# Editing a nanobody against a Cytophaga DUF721 protein

The target was a DUF721 domain-containing protein from Cytophaga, and the sequence used here may represent just one domain of it. The binding site was almost entirely helical, with hydrophobic side chains lying among charged ones. The binder was a nanobody of 115 residues. Nothing here comes from a binding experiment: every structure and every effect was predicted.

Target sequence: MYNKPERDFKRKKDSLSIGDAIENWMDQLRVRGKYKETYIIQNWEKIMGTPIAKRTTNLYIRNKKLYIHLSSAPLKHELNQSKHKVVELLNKASGDKVLEDVIFL

Starting nanobody: EVQLVESGGGLVQTGDSLRLSCAASGSSFSILLAAWFRQAPGKQRELVARVEIAEPTEYADFAKVRFTISRDTAKQTVYLQMSSLRPEDTAVYYCAVQVPGEEYWGQGTQVTVSS

Modelled complex:
């Protein structure tokens, strides 16, 4: 796992207005959410433990859903039965409600 | 919070059998890895047996023939069947489990094998 957030976001305008200030504030909130998503991915083994981490072949977040590719069908079956608890575990570990769902592939 | 409750220990004679049980309560996750360890007085804690999802069961050399680890997923319980017990098997036996995100140890159950 080596996904880093892209850091090329820039302000779209140089002039300041009330609308620009609101957009800048909303961009800062979006960047904070990205840090929490990155924390989950970068700390995957620490959060979920070695049995899961060593069987995880790919891991990424799209639209507040974490996609987890597992090399073990028995593990995939076990975790699918507890999807809502996995979401709770990950959100608790990140300190925020970052994820809405997990998808095991 | 998960609690591990070990039972089945006690005082037995050489050659006897015992079945240790380790029940996990309070967890909504299935056990992914379970192990039994033992510690005799003045000795280091040592692995007896380990079972992990999608892996072959592992045993310490002294346990390979005489002991069997098993798991009842529906009851969230791990067992250690011990046969042909010897005085050197005298120890406190500890259960350990890993679920998603957590690792737990039991408080231990004493097994004493008299000659």
């Amino acid at each position: 796992m080596y996904n880093k957030p892209e850091r090329d976001f820039k302000r779209k305008k140089d002039s300041l207005s009330i609308g620009d200030a609101i957009e800048n504030w909303m961009d800062q909130l979006r960047v904070r959410g990205k840090y929490k998503e990155t924390y989950i991915i970068q700390n995957w083994e620490k959060i979920m433990g070695t049995p899961i981490a060593k069987r995880t072949t790919n891991l990424y977040i799209r639209n507040k859903k974490l996609y987890i590719h597992l090399s073990s069908a028995p593990l995939k079956h076990e975790l699918n039965q507890s999807k809502h608890k996995v979401v709770e575990l990950l959100n608790k570990a990140s300190g925020d409600k970052v994820l809405e769902d997990v998808i095991f592939l | 919070e998960v609690q591990l409750v070990e039972s089945g220990g006690g005082l037995v004679q050489t050659g006897d059998s015992l079945r240790l049980s380790c029940a996990a309560s309070g967890s909504s996750f299935s056990i992914l890895l379970a192990a039994w360890f033992r510690q005799a007085p003045g000795k280091q804690r040592e692995l007896v047996a380990r079972v992990e999802i999608a892996e072959p069961t592992e045993y310490a050399d002294f346990a390979k023939v005489r002991f069997t680890i098993s798991r009842d997923t529906a009851k969230q319980t791990v067992y250690l069947q011990m046969s042909s017990l010897r005085p050197e098997d005298t120890a406190v036996y500890y259960c350990a489990v890993q679920v998603p995100g957590e690792e737990y140890w039991g408080q231990g159950t004493q097994v004493t094998v008299s000659s």

Positions are numbered sequentially along each chain, not by an antibody scheme. In the starting model, the nanobody's CDR1 loop lay against target residues P51, I52, L75, E78 and the stretch from S82 to L89. CDR2 met the target's K54, R55, P74, L75 and E78, while CDR3 reached M48, P51 and I52.

Each round edited the parent sequence, meaning the best design up to that point, and was compared with it.

## Round 1: G to K at position 101

G to K at position 101 was expected to lower affinity for the target sharply. In the parent sequence, this CDR3 glycine made a backbone-to-backbone hydrogen bond with the target's M48. With lysine, no reliable bound structure emerged. Glycine allows close approaches and backbone angles that other residues resist, and the loop may have depended on that freedom. The edit was dropped.

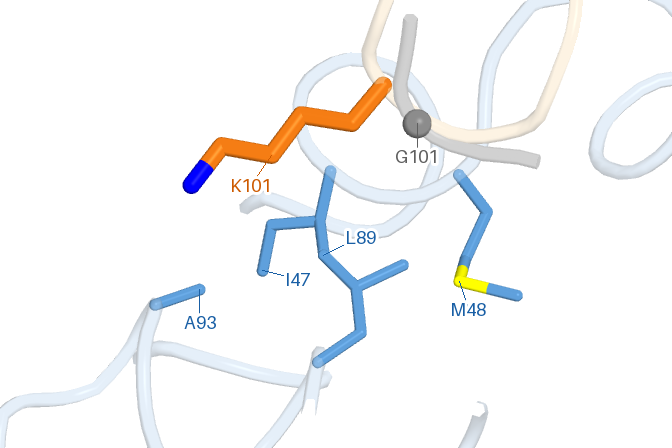
G to K at position 101 near I47, M48 and L89, with the old side chain in gray, the new one in orange and target residues in blue. The close-ups each come from a single predicted structure, whose polar contacts are dashed; the text follows the consensus of the predictions, so the two can differ.

## Round 2: A to Y at position 54

For the binder in complex with the target, A to Y at position 54 was predicted to be a strongly affinity-reducing change. The CDR2 alanine had only grazed the target's R55 and S72, and the tyrosine variant could not be placed with confidence. A light contact need not mean spare room, and the ring may have been too large for this turn. Alanine stayed.

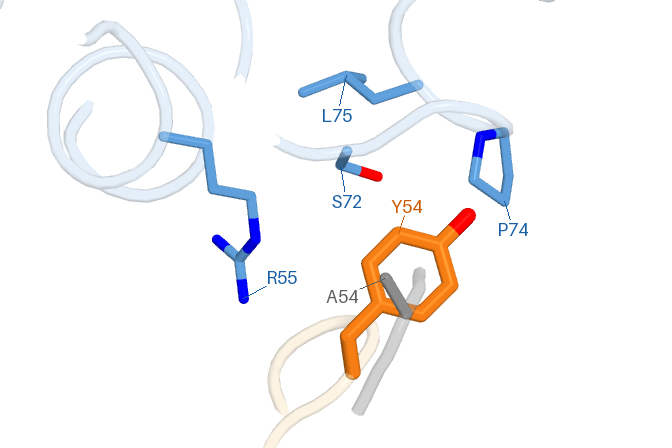
A to Y at position 54, with the target's R55, S72, P74 and L75.

## Round 3: E to L at position 52

The variant with E to L at position 52 probably bound worse, according to the prediction. The CDR2 glutamate had formed salt bridges with the target's K54 and R55 and also rested against R55. Leucine is similar in size but cannot pair with a positive charge, which may be why the variant had no dependable binding mode. It was set aside.

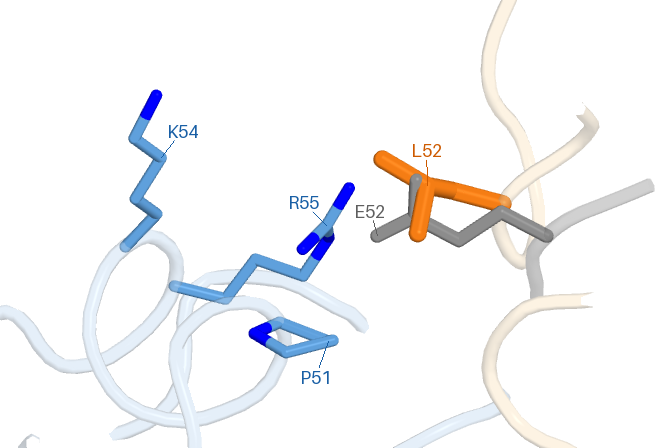
E to L at position 52, with the target's P51, K54 and R55.

## Round 4: G to Q at position 101

G to Q at position 101 was expected to weaken binding greatly and was not kept. In place of the glycine's backbone bond to the target's M48, there was again no trustworthy complex. Glutamine is neutral, so lysine's charge alone was unlikely to explain the trouble at this position.

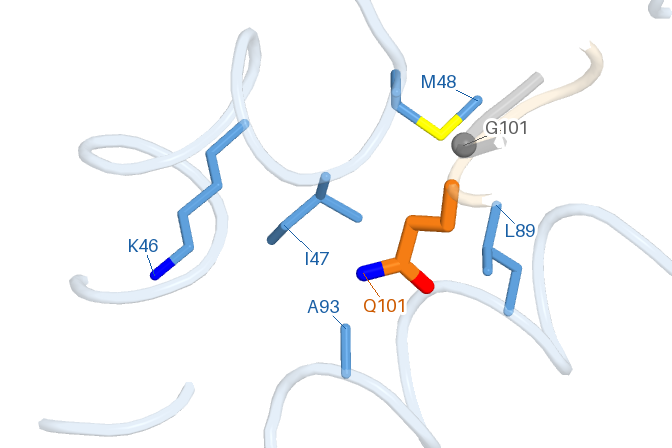
G to Q at position 101, with the target's K46, I47, M48 and L89.

## Round 5: G to Y at position 101

In the modelled complex, G to Y at position 101 was a strongly affinity-reducing change, and it too was discarded. An aromatic ring might seem a good partner for the target's hydrophobic M48, yet the model could not settle on a bound arrangement. The glycine's backbone contact apparently offered more than a large side chain could.

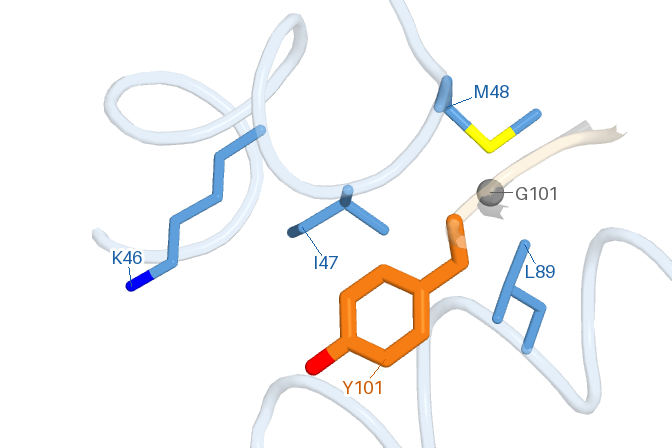
G to Y at position 101, with the target's I47, M48 and L89.

## Round 6: A to P at position 54

The variant with A to P at position 54 was predicted to bind much worse. Alanine's faint contact with the target's R55 and S72 gave way to an uncertain placement of the whole binder. Proline is compact, but it locks the backbone and removes an amide hydrogen, so this turn may have been sensitive to shape as well as bulk. The parent sequence stood.

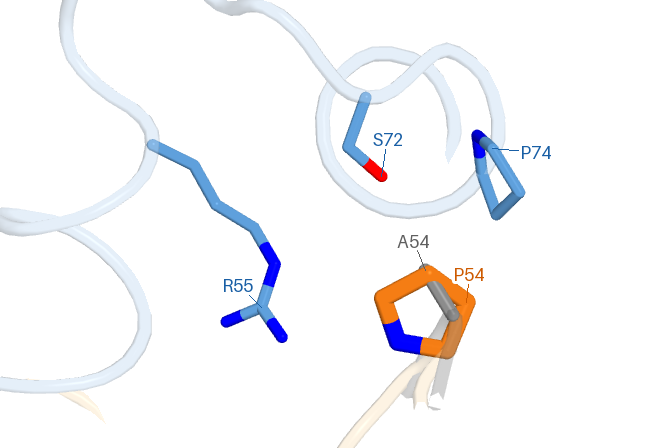
A to P at position 54, with the target's R55, S72 and P74.

## Round 7: I to F at position 53

I to F at position 53 was expected to lower affinity. The CDR2 isoleucine had nestled against the target's P74, L75 and E78, with its backbone hydrogen-bonded to R55. Phenylalanine gave no convincing bound structure and was rejected. Both residues are hydrophobic, which suggested that the wide, flat ring was the wrong shape.

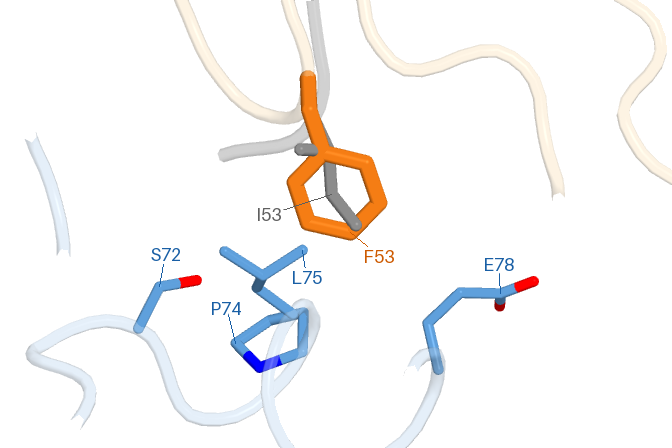
I to F at position 53, with the target's P74, L75 and E78.

## Round 8: L to I at position 33 and E to L at position 52

Together, L to I at position 33 and E to L at position 52 were computed to reduce affinity severely. The CDR1 leucine had touched the target's P51, and the glutamate had paired with K54 and R55. The double variant could not be positioned reliably. It fared worse than the position 52 edit alone, hinting that isoleucine added a cost, though that edit was never tested by itself. Neither was kept.

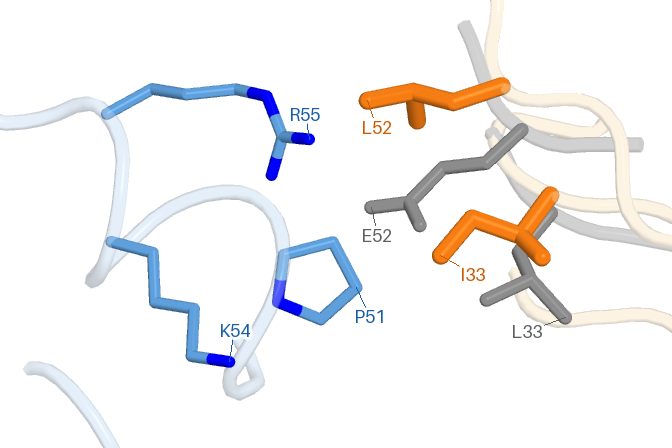
L to I at position 33 and E to L at position 52, with the target's P51, K54 and R55.

## Round 9: P to M at position 100

The variant with P to M at position 100 was predicted to bind better. The CDR3 proline had reached only the target's I52, whereas methionine lay against M48, I52 and L89. Its long, flexible, nonpolar side chain seemed well suited to bridging this hydrophobic patch between helices.

Nearby contacts shifted too. The binder's G101 moved its backbone bond from the target's M48 to I47. The binder's Q98 left P51 and hydrogen-bonded to the backbone of the target's T50, while the binder's E52 picked up contact with P51. This variant became the parent sequence.

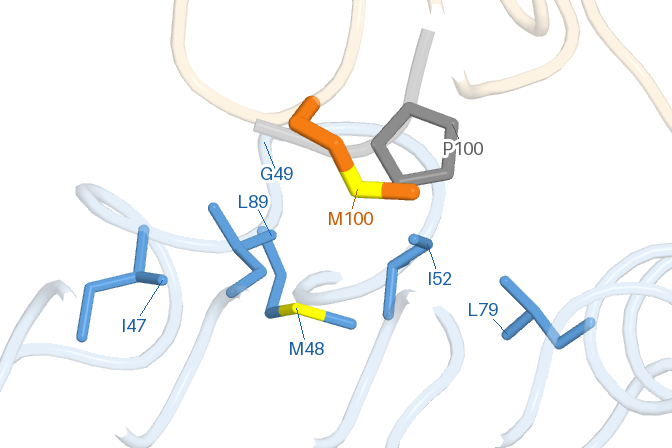
P to M at position 100, with the target's M48, I52 and L89.

## Round 10: S to R at position 28 and I to V at position 53

S to R at position 28, combined with I to V at position 53, was expected to leave affinity about intact. In CDR1, arginine preserved serine's backbone hydrogen bond and packing with the target's K85, and added a salt bridge to E88. The shorter valine kept the backbone bond to the target's R55 but lost isoleucine's contact with P74, L75 and E78. A gain may have offset a loss, but the edits were not tested separately. The parent sequence was retained.

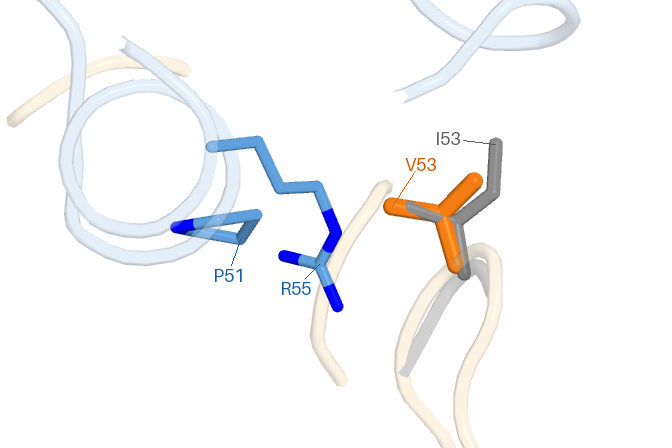
I to V at position 53, with the old binder laid onto the new pose and the target's P51 and R55 drawn.

## Round 11: S to I at position 30

For the modelled complex, S to I at position 30 was an affinity-reducing change. The CDR1 serine had hydrogen-bonded to the target's E78, which isoleucine merely brushed. A hydrocarbon side chain has no donor to offer a carboxylate, and that was the likely cost. The edit was not adopted.

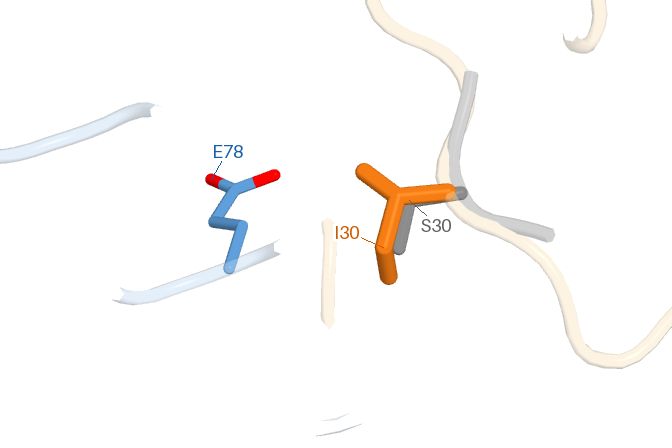
S to I at position 30, with the target's E78.

## Round 12: S to H at position 30 and L to F at position 33

The variant with S to H at position 30 and L to F at position 33 probably bound better, going by the model. Histidine maintained the hydrogen bond to the target's E78 and also leaned against it. Phenylalanine extended leucine's contact with the target's P51 to include I52, a natural nonpolar surface for an aromatic ring.

The binder's L32 moved from P51 and I52 toward the target's E78, and its A54 settled against P74. The binder's Q98 regained contact with P51 as E52 lost it. Neither edit could be credited alone, and both entered the parent sequence.

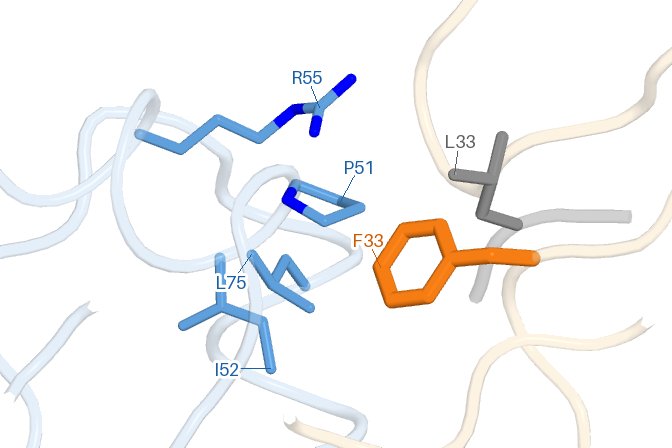
L to F at position 33, with the target's P51, I52, R55 and L75.

## Round 13: V to F at position 99

V to F at position 99 was expected to lower affinity substantially. The CDR3 valine had no persistent contact with the target, while phenylalanine reached S82, K85 and L89. The binder's M100 also gained contact with V86, and G101 gained a backbone bond to M48.

However, the binder's F29 lost its hold on the target's S82 and K85, and S28 lost its backbone bond to K85. The new ring appeared to compete for a surface that CDR1 already covered. Valine was retained.

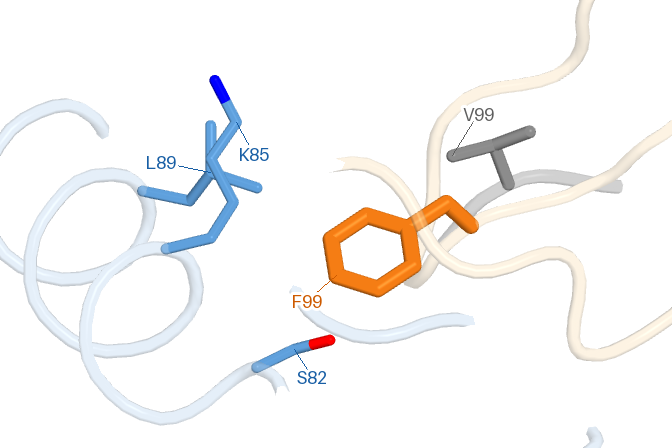
V to F at position 99, with the target's S82, K85 and L89.

## Round 14: I to F at position 53

Repeated on the updated parent sequence, I to F at position 53 was predicted to be an affinity-reducing change. This time the contacts could be read. Phenylalanine stayed against the target's P74 and L75 but traded E78 for R55, and the binder's E55 lost both its packing and its salt bridge with R55. The ring seemed to intrude on a useful charge pair, so isoleucine stayed.

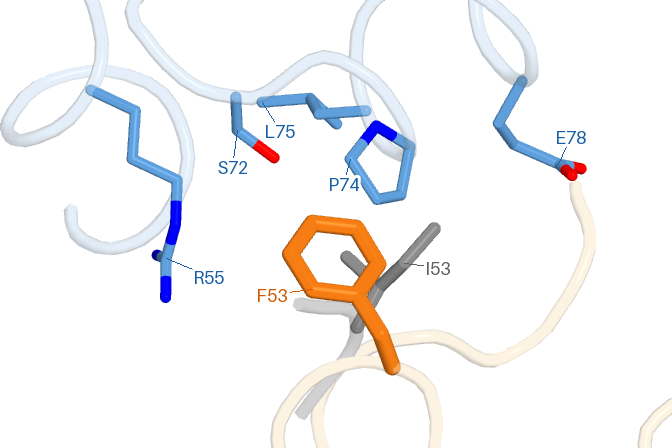
I to F at position 53, with the target's R55, P74, L75 and E78.

## Round 15: A to G at position 54

The variant with A to G at position 54 was predicted to bind better and became the parent sequence. The contacts did not explain this. Glycine hardly reached the target's P74, where alanine had rested, and the binder's H30 and E55 lost their packing against E78 and R55 respectively. Extra backbone freedom may have relaxed the turn, which would fit the poor results with tyrosine and proline.

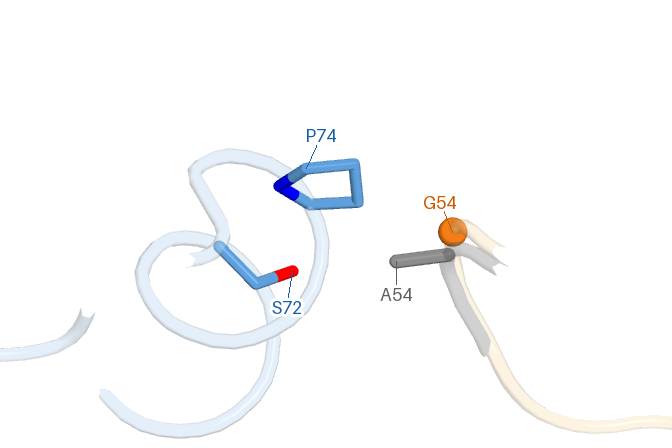
A to G at position 54, with the target's S72 and P74.

## Round 16: G to R at position 101

G to R at position 101 was expected to cut affinity sharply and was dropped. The glycine had by now been bonding to the backbone of the target's I47, and arginine left no credible bound structure. As with lysine, glutamine and tyrosine, the loop seemed unable to accommodate a large side chain here.

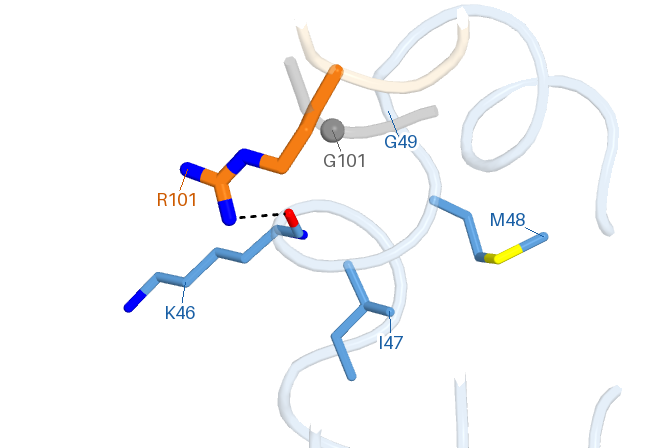
G to R at position 101, with the target's K46, I47, M48 and G49.

## The best design

The best design came from round 15. It carried S to H at position 30, L to F at position 33, A to G at position 54 and P to M at position 100. It was predicted to bind far better than the starting nanobody, and its interface was modelled with confidence.

Final nanobody: EVQLVESGGGLVQTGDSLRLSCAASGSSFHILFAAWFRQAPGKQRELVARVEIGEPTEYADFAKVRFTISRDTAKQTVYLQMSSLRPEDTAVYYCAVQVMGEEYWGQGTQVTVSS

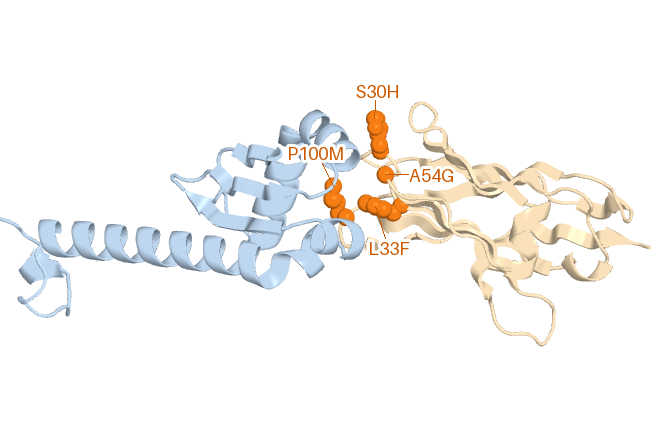
The whole final complex, with the target in pale blue, the binder in pale orange and the side chains that differ from the start as orange spheres.

## What this target wants from a binder

The predictions favored hydrophobic side chains shaped to the target's helical patches. Methionine at binder position 100 spanned M48, I52 and L89, and isoleucine at 53 fitted against P74, L75 and E78. Phenylalanine at 33 covered P51 and I52, although it was only tested alongside histidine at 30. The binder's F29, never edited, lay along S82, K85, V86 and L89.

Around those patches, the models favored complementary polar groups: glutamate at binder position 52 for the target's K54 and R55, glutamate at 55 for R55, and a hydrogen-bond donor such as histidine or serine at 30 for E78. They also preferred glycine at binder positions 54 and 101, the latter bonding backbone to backbone with the target's I47.

The predictions argued against large side chains at binder position 101, tyrosine or proline at 54, phenylalanine at 53 or 99, and purely hydrocarbon side chains at 30 or 52. Added bulk was disfavored where it displaced contacts that other binder residues were already making.